Client: The target is the terminase small subunit from Paracoccus: MSRKGKLVSRAELADVMGVTPPTVDRWVVRGCPVENKGGRGRAYQFNTAVVKEWLLEEERASLLSTADASETELLRRELSAKTELAELKLAREKREVAPVTELTRALSIAFAGVRSNMRTIADRVPRMIVGELDERRIKNVLRAEIDQALLVMSKDALVEEDDLEEEDEDE

The starting minibinder is: MDIKELLFEAFLEALPEIIEYFAEVFVKIYAKLSGSDDVEKNYKKFKEFFEKNGLGDELIDLLKDAVQ

The two are predicted to dock like this:
């Protein structure tokens, strides 16, 4: 069983401990151990095990000295943390919903385009190969038509997604 | 000689290119929405999305219907 902890940055420590980076800054002010002191341009590094032990000791000392005197402050900090977590969850949910909806719409349009173009090929090719008995030549005609349709669809994708502004030009 | 069979075979031979078309659409839109410029990561995201949603089977059905 390892109790050595890991060396992490300020942001990584905040993530591991379930707090904000400014909270980590407040810990440093209160005497939280750092593995290397910050210098000019040098970021703090923390050992997760050392920090955890320091936090437990701070909590233990607080409980022994004055248990109920700080209850209002703890409730404020808890409410603040819950508010921040709720805001992060909301922002994540908005990002997840918006991308899925837009991707689904774009892919539905792409599927309709493929369907339309392939049906056009299926309608046109019989007339192009009337009387042709050479299967290789028929396959070459089919491949050329398919390749051309794919090229056209790729050009439409490069023009950007709003198909409602452009005319329906499948050929 | 059955033209519908030859056409469907040609569609299936083009399947990799058709899938690449969907990948281009997906990657472009996903990059715009996510802010990621990493095309290879976005392409891996497309592959996961494509497989999880069974889009391969849907595309094959689409191509079969187009021949009818």
């Amino acid at each position: 069983m390892s109790r050595k902890g890991k060396l992490v940055s300020r942001a990584e420590l905040a993530d591991v401990m379930g707090v904000t980076p400014p909270t980590v800054d407040r810990w440093v002010v209160r005497g939280c151990p750092v593995e290397n002191k910050g210098g000019r341009g040098r970021a703090y590094q923390f050992n997760t095990a050392v920090v955890k032990e320091w936090l437990l000791e701070e909590e233990r000392a607080s409980l022994l000295s004055t248990a109920d005197a700080s209850e209002t402050e703890l409730l404020r900090r808890e409410l603040s943390a819950k508010t921040e977590l709720a805001e992060l969850k909301l922002a994540r949910e908005k990002r997840e919903v918006a991308p899925v909806t837009e991707l689904t719409r774009a892919l539905s349009i792409a599927f309709a385009g493929v369907r339309s173009n392939m049906r056009t090929i299926a309608d046109r090719v019989p007339r192009m190969i009337v009387g042709e008995l050479d299967e290789r030549r028929i396959k070459n005609v089919l491949r050329a038509e398919i390749d051309q349709a794919l090229l056209v669809m790729s050009k439409d994708a490069l023009v950007e997604e709003d198909d409602l502004e452009e005319e329906d030009e499948d050929e | 000689m059955d033209i519908k069979e030859l056409l469907f075979e040609a569609f299936l031979e083009a399947l990799p290119e058709i899938i690449e078309y969907f990948a281009e659409v997906f990657v472009k839109i996903y990059a715009k929405l996510s802010g990621s410029d990493d095309v290879e990561k976005n392409y891996k995201k497309f592959k996961e999305f494509f497989e999880k949603n069974g889009l391969g089977d849907e595309l094959i059905d689409l191509l079969k219907d187009a021949v009818q």

Consultant: All structures and binding outcomes here are computed predictions, and none has been measured.

Client: What does the binder swap Leu55Thr do?

Consultant: The mutant is predicted to bind more weakly. Leu55, in the binder's third helix, rests against target Phe111. With threonine there is no reliable placement, but a shorter, polar side chain probably covers that ring poorly.

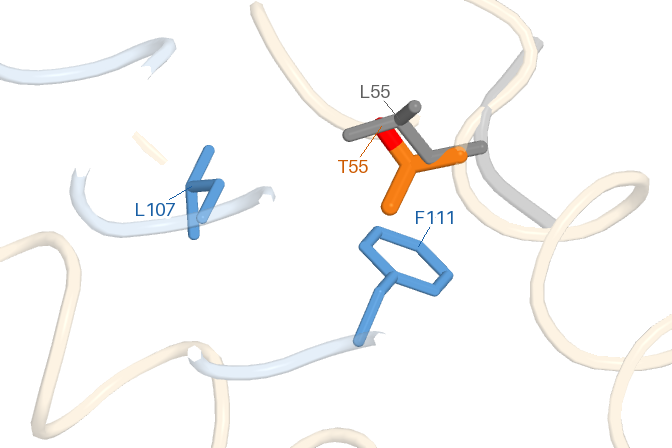
Leu55Thr laid onto the earlier pose near target Leu107 and Phe111, with the old side chain gray, the new orange and target residues blue. Throughout, dashed lines are the polar contacts of just the one model drawn; the text goes by what most predictions agree on, which may be fewer bonds.

Client: And Leu33Met, in the first helix?

Consultant: Predicted affinity is about the same. Methionine meets target Pro99 and Glu102 just as leucine does, so either greasy side chain seems to serve. The baseline keeps leucine.

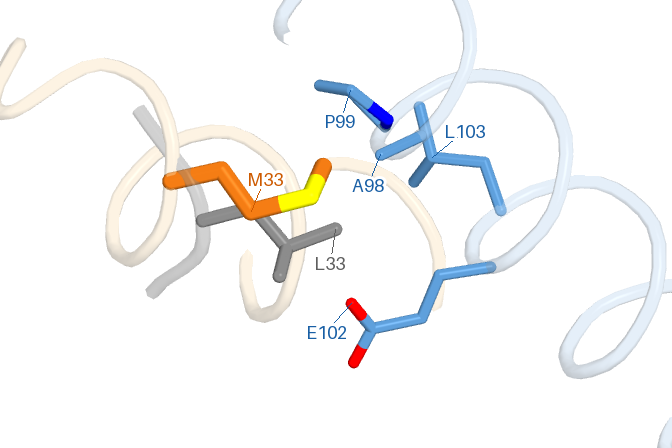
Leu33Met beside target Pro99, Glu102 and Leu103.

Client: What about Val67Ile, near the binder's end?

Consultant: It ranks about level and is not kept. Both side chains only graze target Ala122, so the extra carbon finds little to do.

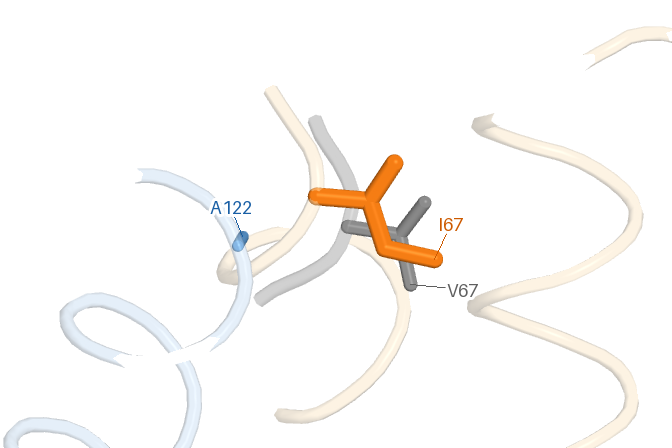
Val67Ile beside target Ala122.

Client: How does Phe22Leu fare?

Consultant: This mutant is predicted to bind more tightly and becomes the baseline. From the first helix, Phe22 contacts target Ala110, Phe111 and Val114. Leucine keeps the first two and reaches Leu107, while binder Ile18 takes over Val114 and leaves target Leu150. A smaller hydrophobic side chain may let the helices settle together better.

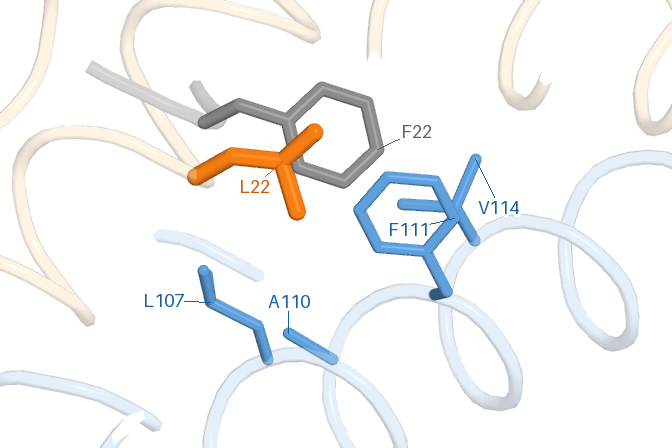
Phe22Leu among target Leu107, Ala110, Phe111 and Val114.

Client: What happens with Leu6His and Tyr30Met together?

Consultant: Predicted affinity falls sharply. In the baseline's first helix, Leu6 lies against target Glu135 and Tyr30 against target Leu103. The mutant cannot be positioned with confidence, and the loss could come from the polar histidine, the missing tyrosine ring or both.

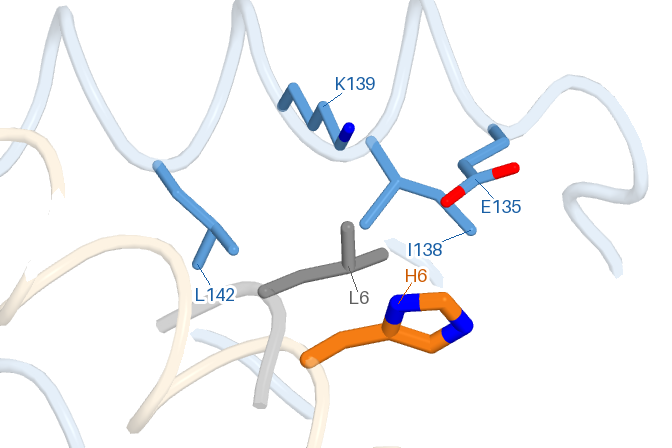
Leu6His near target Glu135, Ile138, Lys139 and Leu142.

Client: And Glu24Met with Val39Lys?

Consultant: Predicted affinity increases, and both swaps enter the baseline. Glu24, in the first helix, has no lasting target contact, whereas methionine reaches target Ser154. Binder Ile18 also regains Leu150, displacing binder Glu17. Position 39, in the second helix, makes no steady contact either way. Methionine plausibly extends the interface, but neither swap is tested alone.

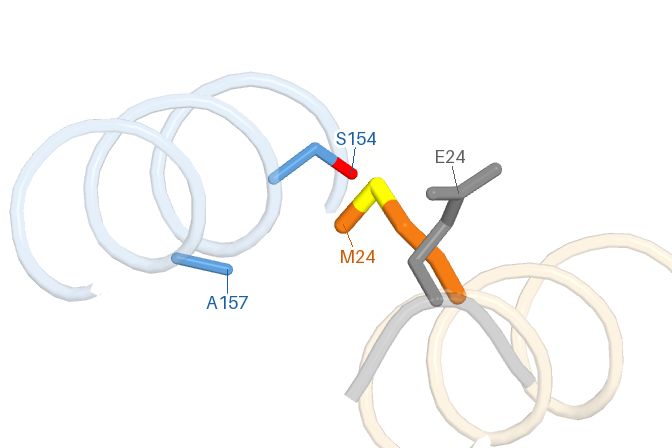
Glu24Met beside target Ser154 and Ala157.

Client: What about Ala10Arg plus Tyr21His?

Consultant: That gives a far poorer predicted binder, with no trustworthy docking arrangement. Along the first helix, Ala10 sits against target Leu142, and Tyr21 spans target Ala110, Val114, Met153 and Ser154. A long, charged arginine may not fit the former site, and histidine may cover the latter poorly. Either could be responsible.

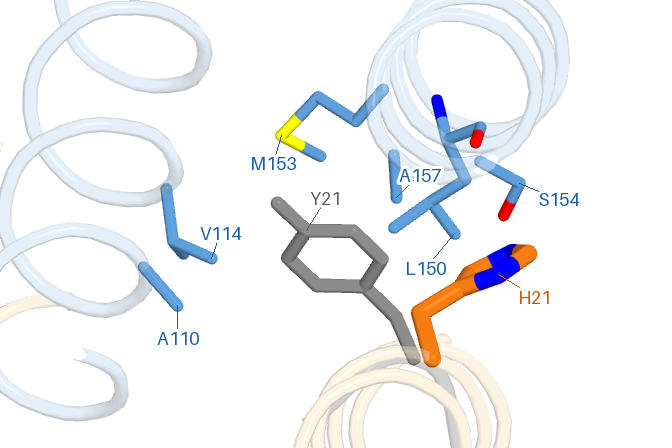
Tyr21His laid onto the earlier pose near target Ala110, Val114, Met153 and Ser154.

Client: How does Leu6Ile do?

Consultant: It ranks far worse. Leucine's contact with target Glu135 disappears, and isoleucine only brushes target Ile138 and Leu142. The two side chains are the same size, so shape seems to matter: branching nearer the backbone may limit reach or disturb the helix.

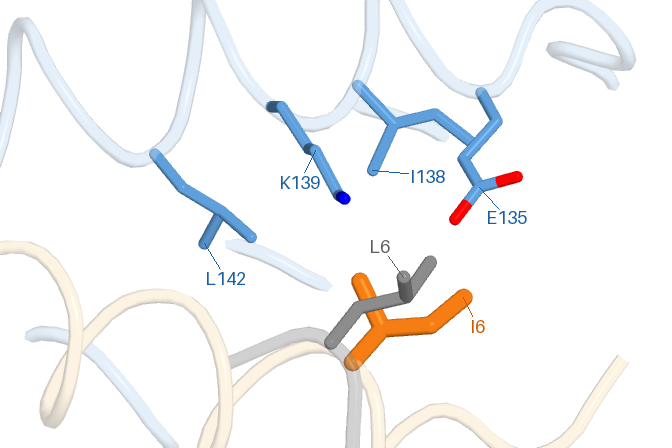
Leu6Ile among target Glu135, Ile138, Lys139 and Leu142.

Client: And Glu58Ile, in the third helix?

Consultant: Predicted affinity hardly moves, so glutamate stays. Isoleucine turns a glancing contact with target Phe111 into a fuller one, and salt bridges appear from binder Lys32 to target Glu165 and binder Asp65 to target Arg115. These additions bring no evident benefit.

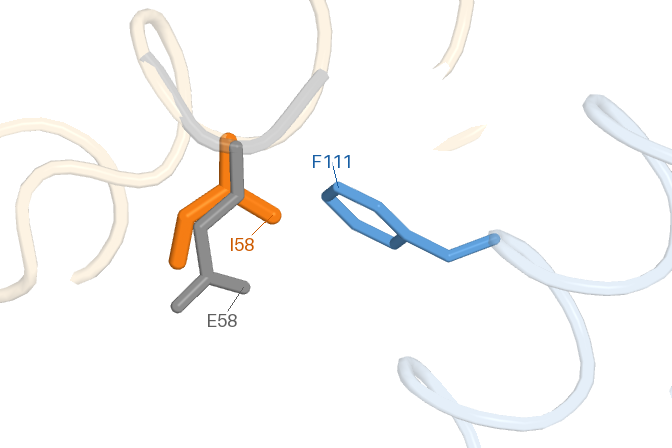
Glu58Ile beside target Phe111.

Client: What do Leu62Tyr and Leu63Val do together?

Consultant: The mutant is predicted to bind much more weakly, and its position is uncertain. In the third helix, Leu62 nestles among target Phe111, Val114 and Arg115, while Leu63 meets target Met118. Tyrosine may crowd its site and valine may fall short, though the effects cannot be separated.

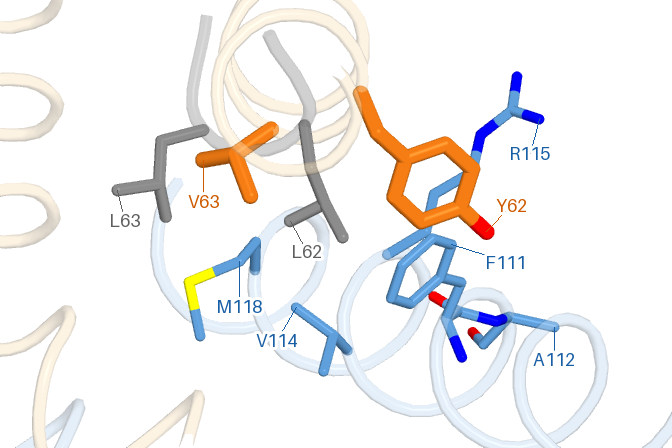
Leu62Tyr and Leu63Val near target Phe111, Val114, Arg115 and Met118.

Client: What about Glu13Asp, in the first helix?

Consultant: It is a comparable predicted binder and is not adopted. Glu13 forms a salt bridge with target Arg143, which the shorter aspartate scarcely reaches. That bridge therefore seems to contribute little.

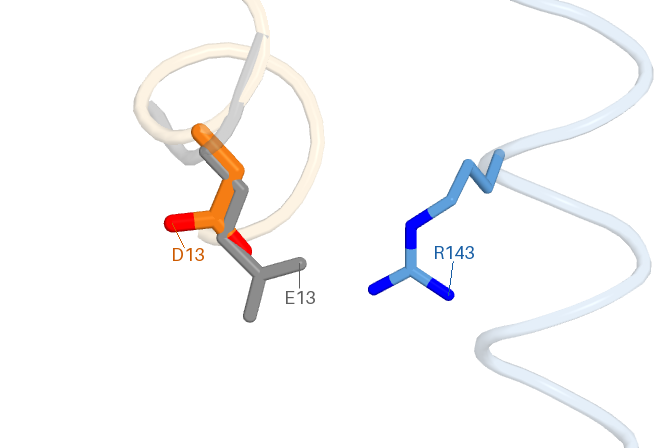
Glu13Asp beside target Arg143.

Client: And Lys32Arg, farther along that helix?

Consultant: The ranking is essentially unchanged, and lysine stays. It skims target Glu161, while arginine forms a salt bridge with Asp168 and binder Ile18 loses target Leu150. The target's acidic tail is probably exposed and flexible, which would make pairing with it worth little.

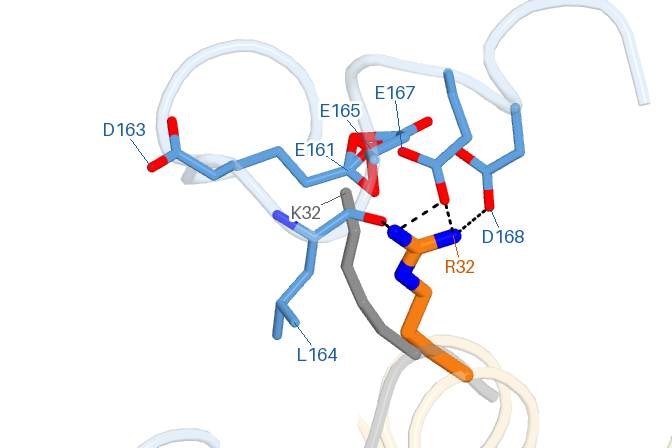
Lys32Arg near target Glu161, Glu165 and Asp168.

Client: How about Leu7Phe with Tyr21Leu?

Consultant: Predicted affinity is much lower. In the first helix, Leu7 touches target Ala122, and phenylalanine adds Val125, Pro126 and Leu142. Leucine at 21, however, keeps only Met153 of tyrosine's partners, and binder Ile3, Ile18 and Ala66 lose contacts. Bulk at 7 might push the chains apart, or the tyrosine may simply be missed.

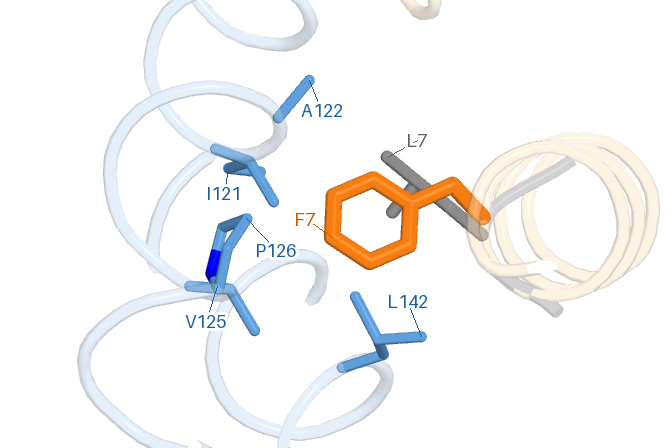
Leu7Phe among target Ala122, Val125, Pro126 and Leu142.

Client: What does Val25Met do?

Consultant: This mutant ranks much worse. Val25, in the first helix, sits against target Ala110. Methionine points toward target Ala157 instead, and binder Ala66 loses target Arg119. The longer side chain may not fit valine's space, shifting the binder.

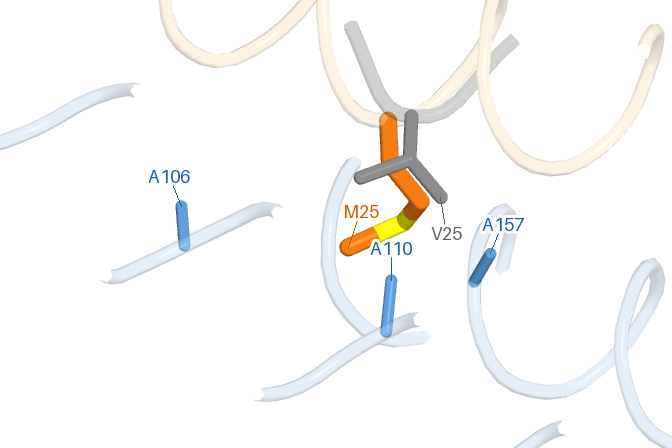
Val25Met near target Ala106, Ala110 and Ala157.

Client: And Ala14Trp, in the same helix?

Consultant: Predicted affinity decreases steeply. Alanine lightly touches target Ile146, while tryptophan spreads over Arg143, Ile146, Asp147 and Leu150. Meanwhile binder Leu6 loses Glu135, Glu13 loses its salt bridge and Ile18 loses Leu150. The large ring seems to gain its contacts by dislodging others.

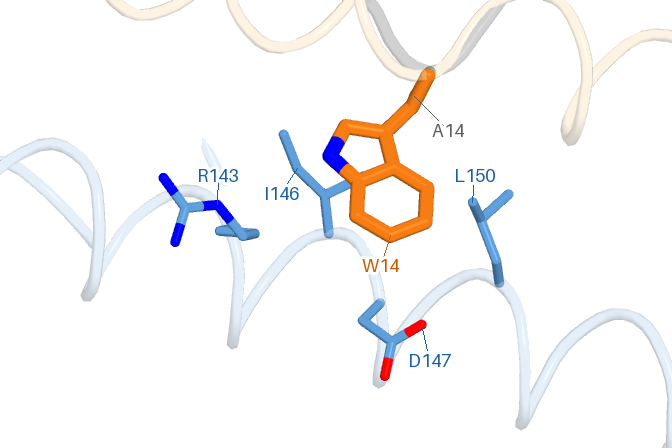
Ala14Trp, with the old binder laid onto the new pose, near target Arg143, Ile146, Asp147 and Leu150.

Client: What about Leu7Thr?

Consultant: It is a better predicted binder and becomes the baseline. Threonine keeps leucine's contact with target Ala122 and adds Leu142, while binder Glu13 gains a salt bridge with target Lys139. A compact side chain may let this end of the helix sit closer. That fits the poor showing of phenylalanine here, although that mutant carries a second swap.

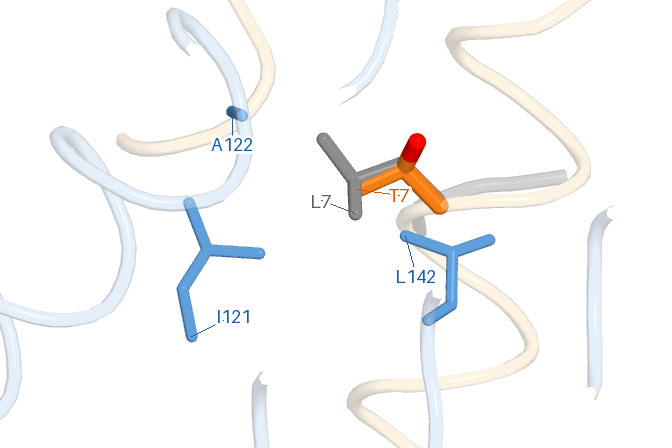
Leu7Thr beside target Ile121, Ala122 and Leu142.

Client: Which design is best overall?

Consultant: The one carrying Leu7Thr, Phe22Leu, Glu24Met and Val39Lys ranks far better than the start, with a confidently predicted interface: MDIKELTFEAFLEALPEIIEYLAMVFVKIYAKLSGSDDKEKNYKKFKEFFEKNGLGDELIDLLKDAVQ

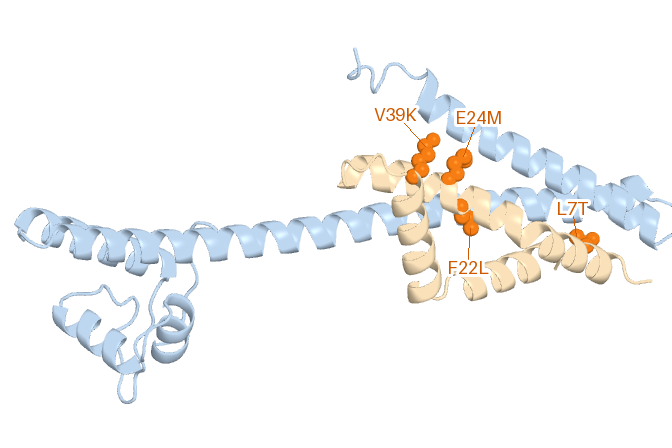
The final complex, with the target pale blue, the binder pale orange and side chains that differ from the start as orange spheres.

Client: So what does this target want from a binder?

Consultant: The predictions favor a closely fitted, mostly hydrophobic face formed by the binder's first and third helices. Leucines at binder positions 22, 55, 59 and 62 surround target Phe111, and Phe11, Leu63 and Ala66 cover target Met118. Binder Tyr21 bridges target Val114, Met153 and Ser154, with Met24 alongside, though the evidence for both comes from paired swaps. They also favor leucine at 6 and compact side chains nearby and along that helix: threonine at 7, alanine at 14 and valine at 25.

They argue against bulk at 14 or 25, isoleucine at 6 and a short polar residue at 55, and, less certainly, against replacing Ala10, Tyr30, Leu62 or Leu63. Binder positions 13, 32, 33, 58 and 67 tolerate the swaps tried. Extra contacts or salt bridges alone do not reliably raise predicted affinity, so the predictions favor side chains that fit without displacing their neighbors.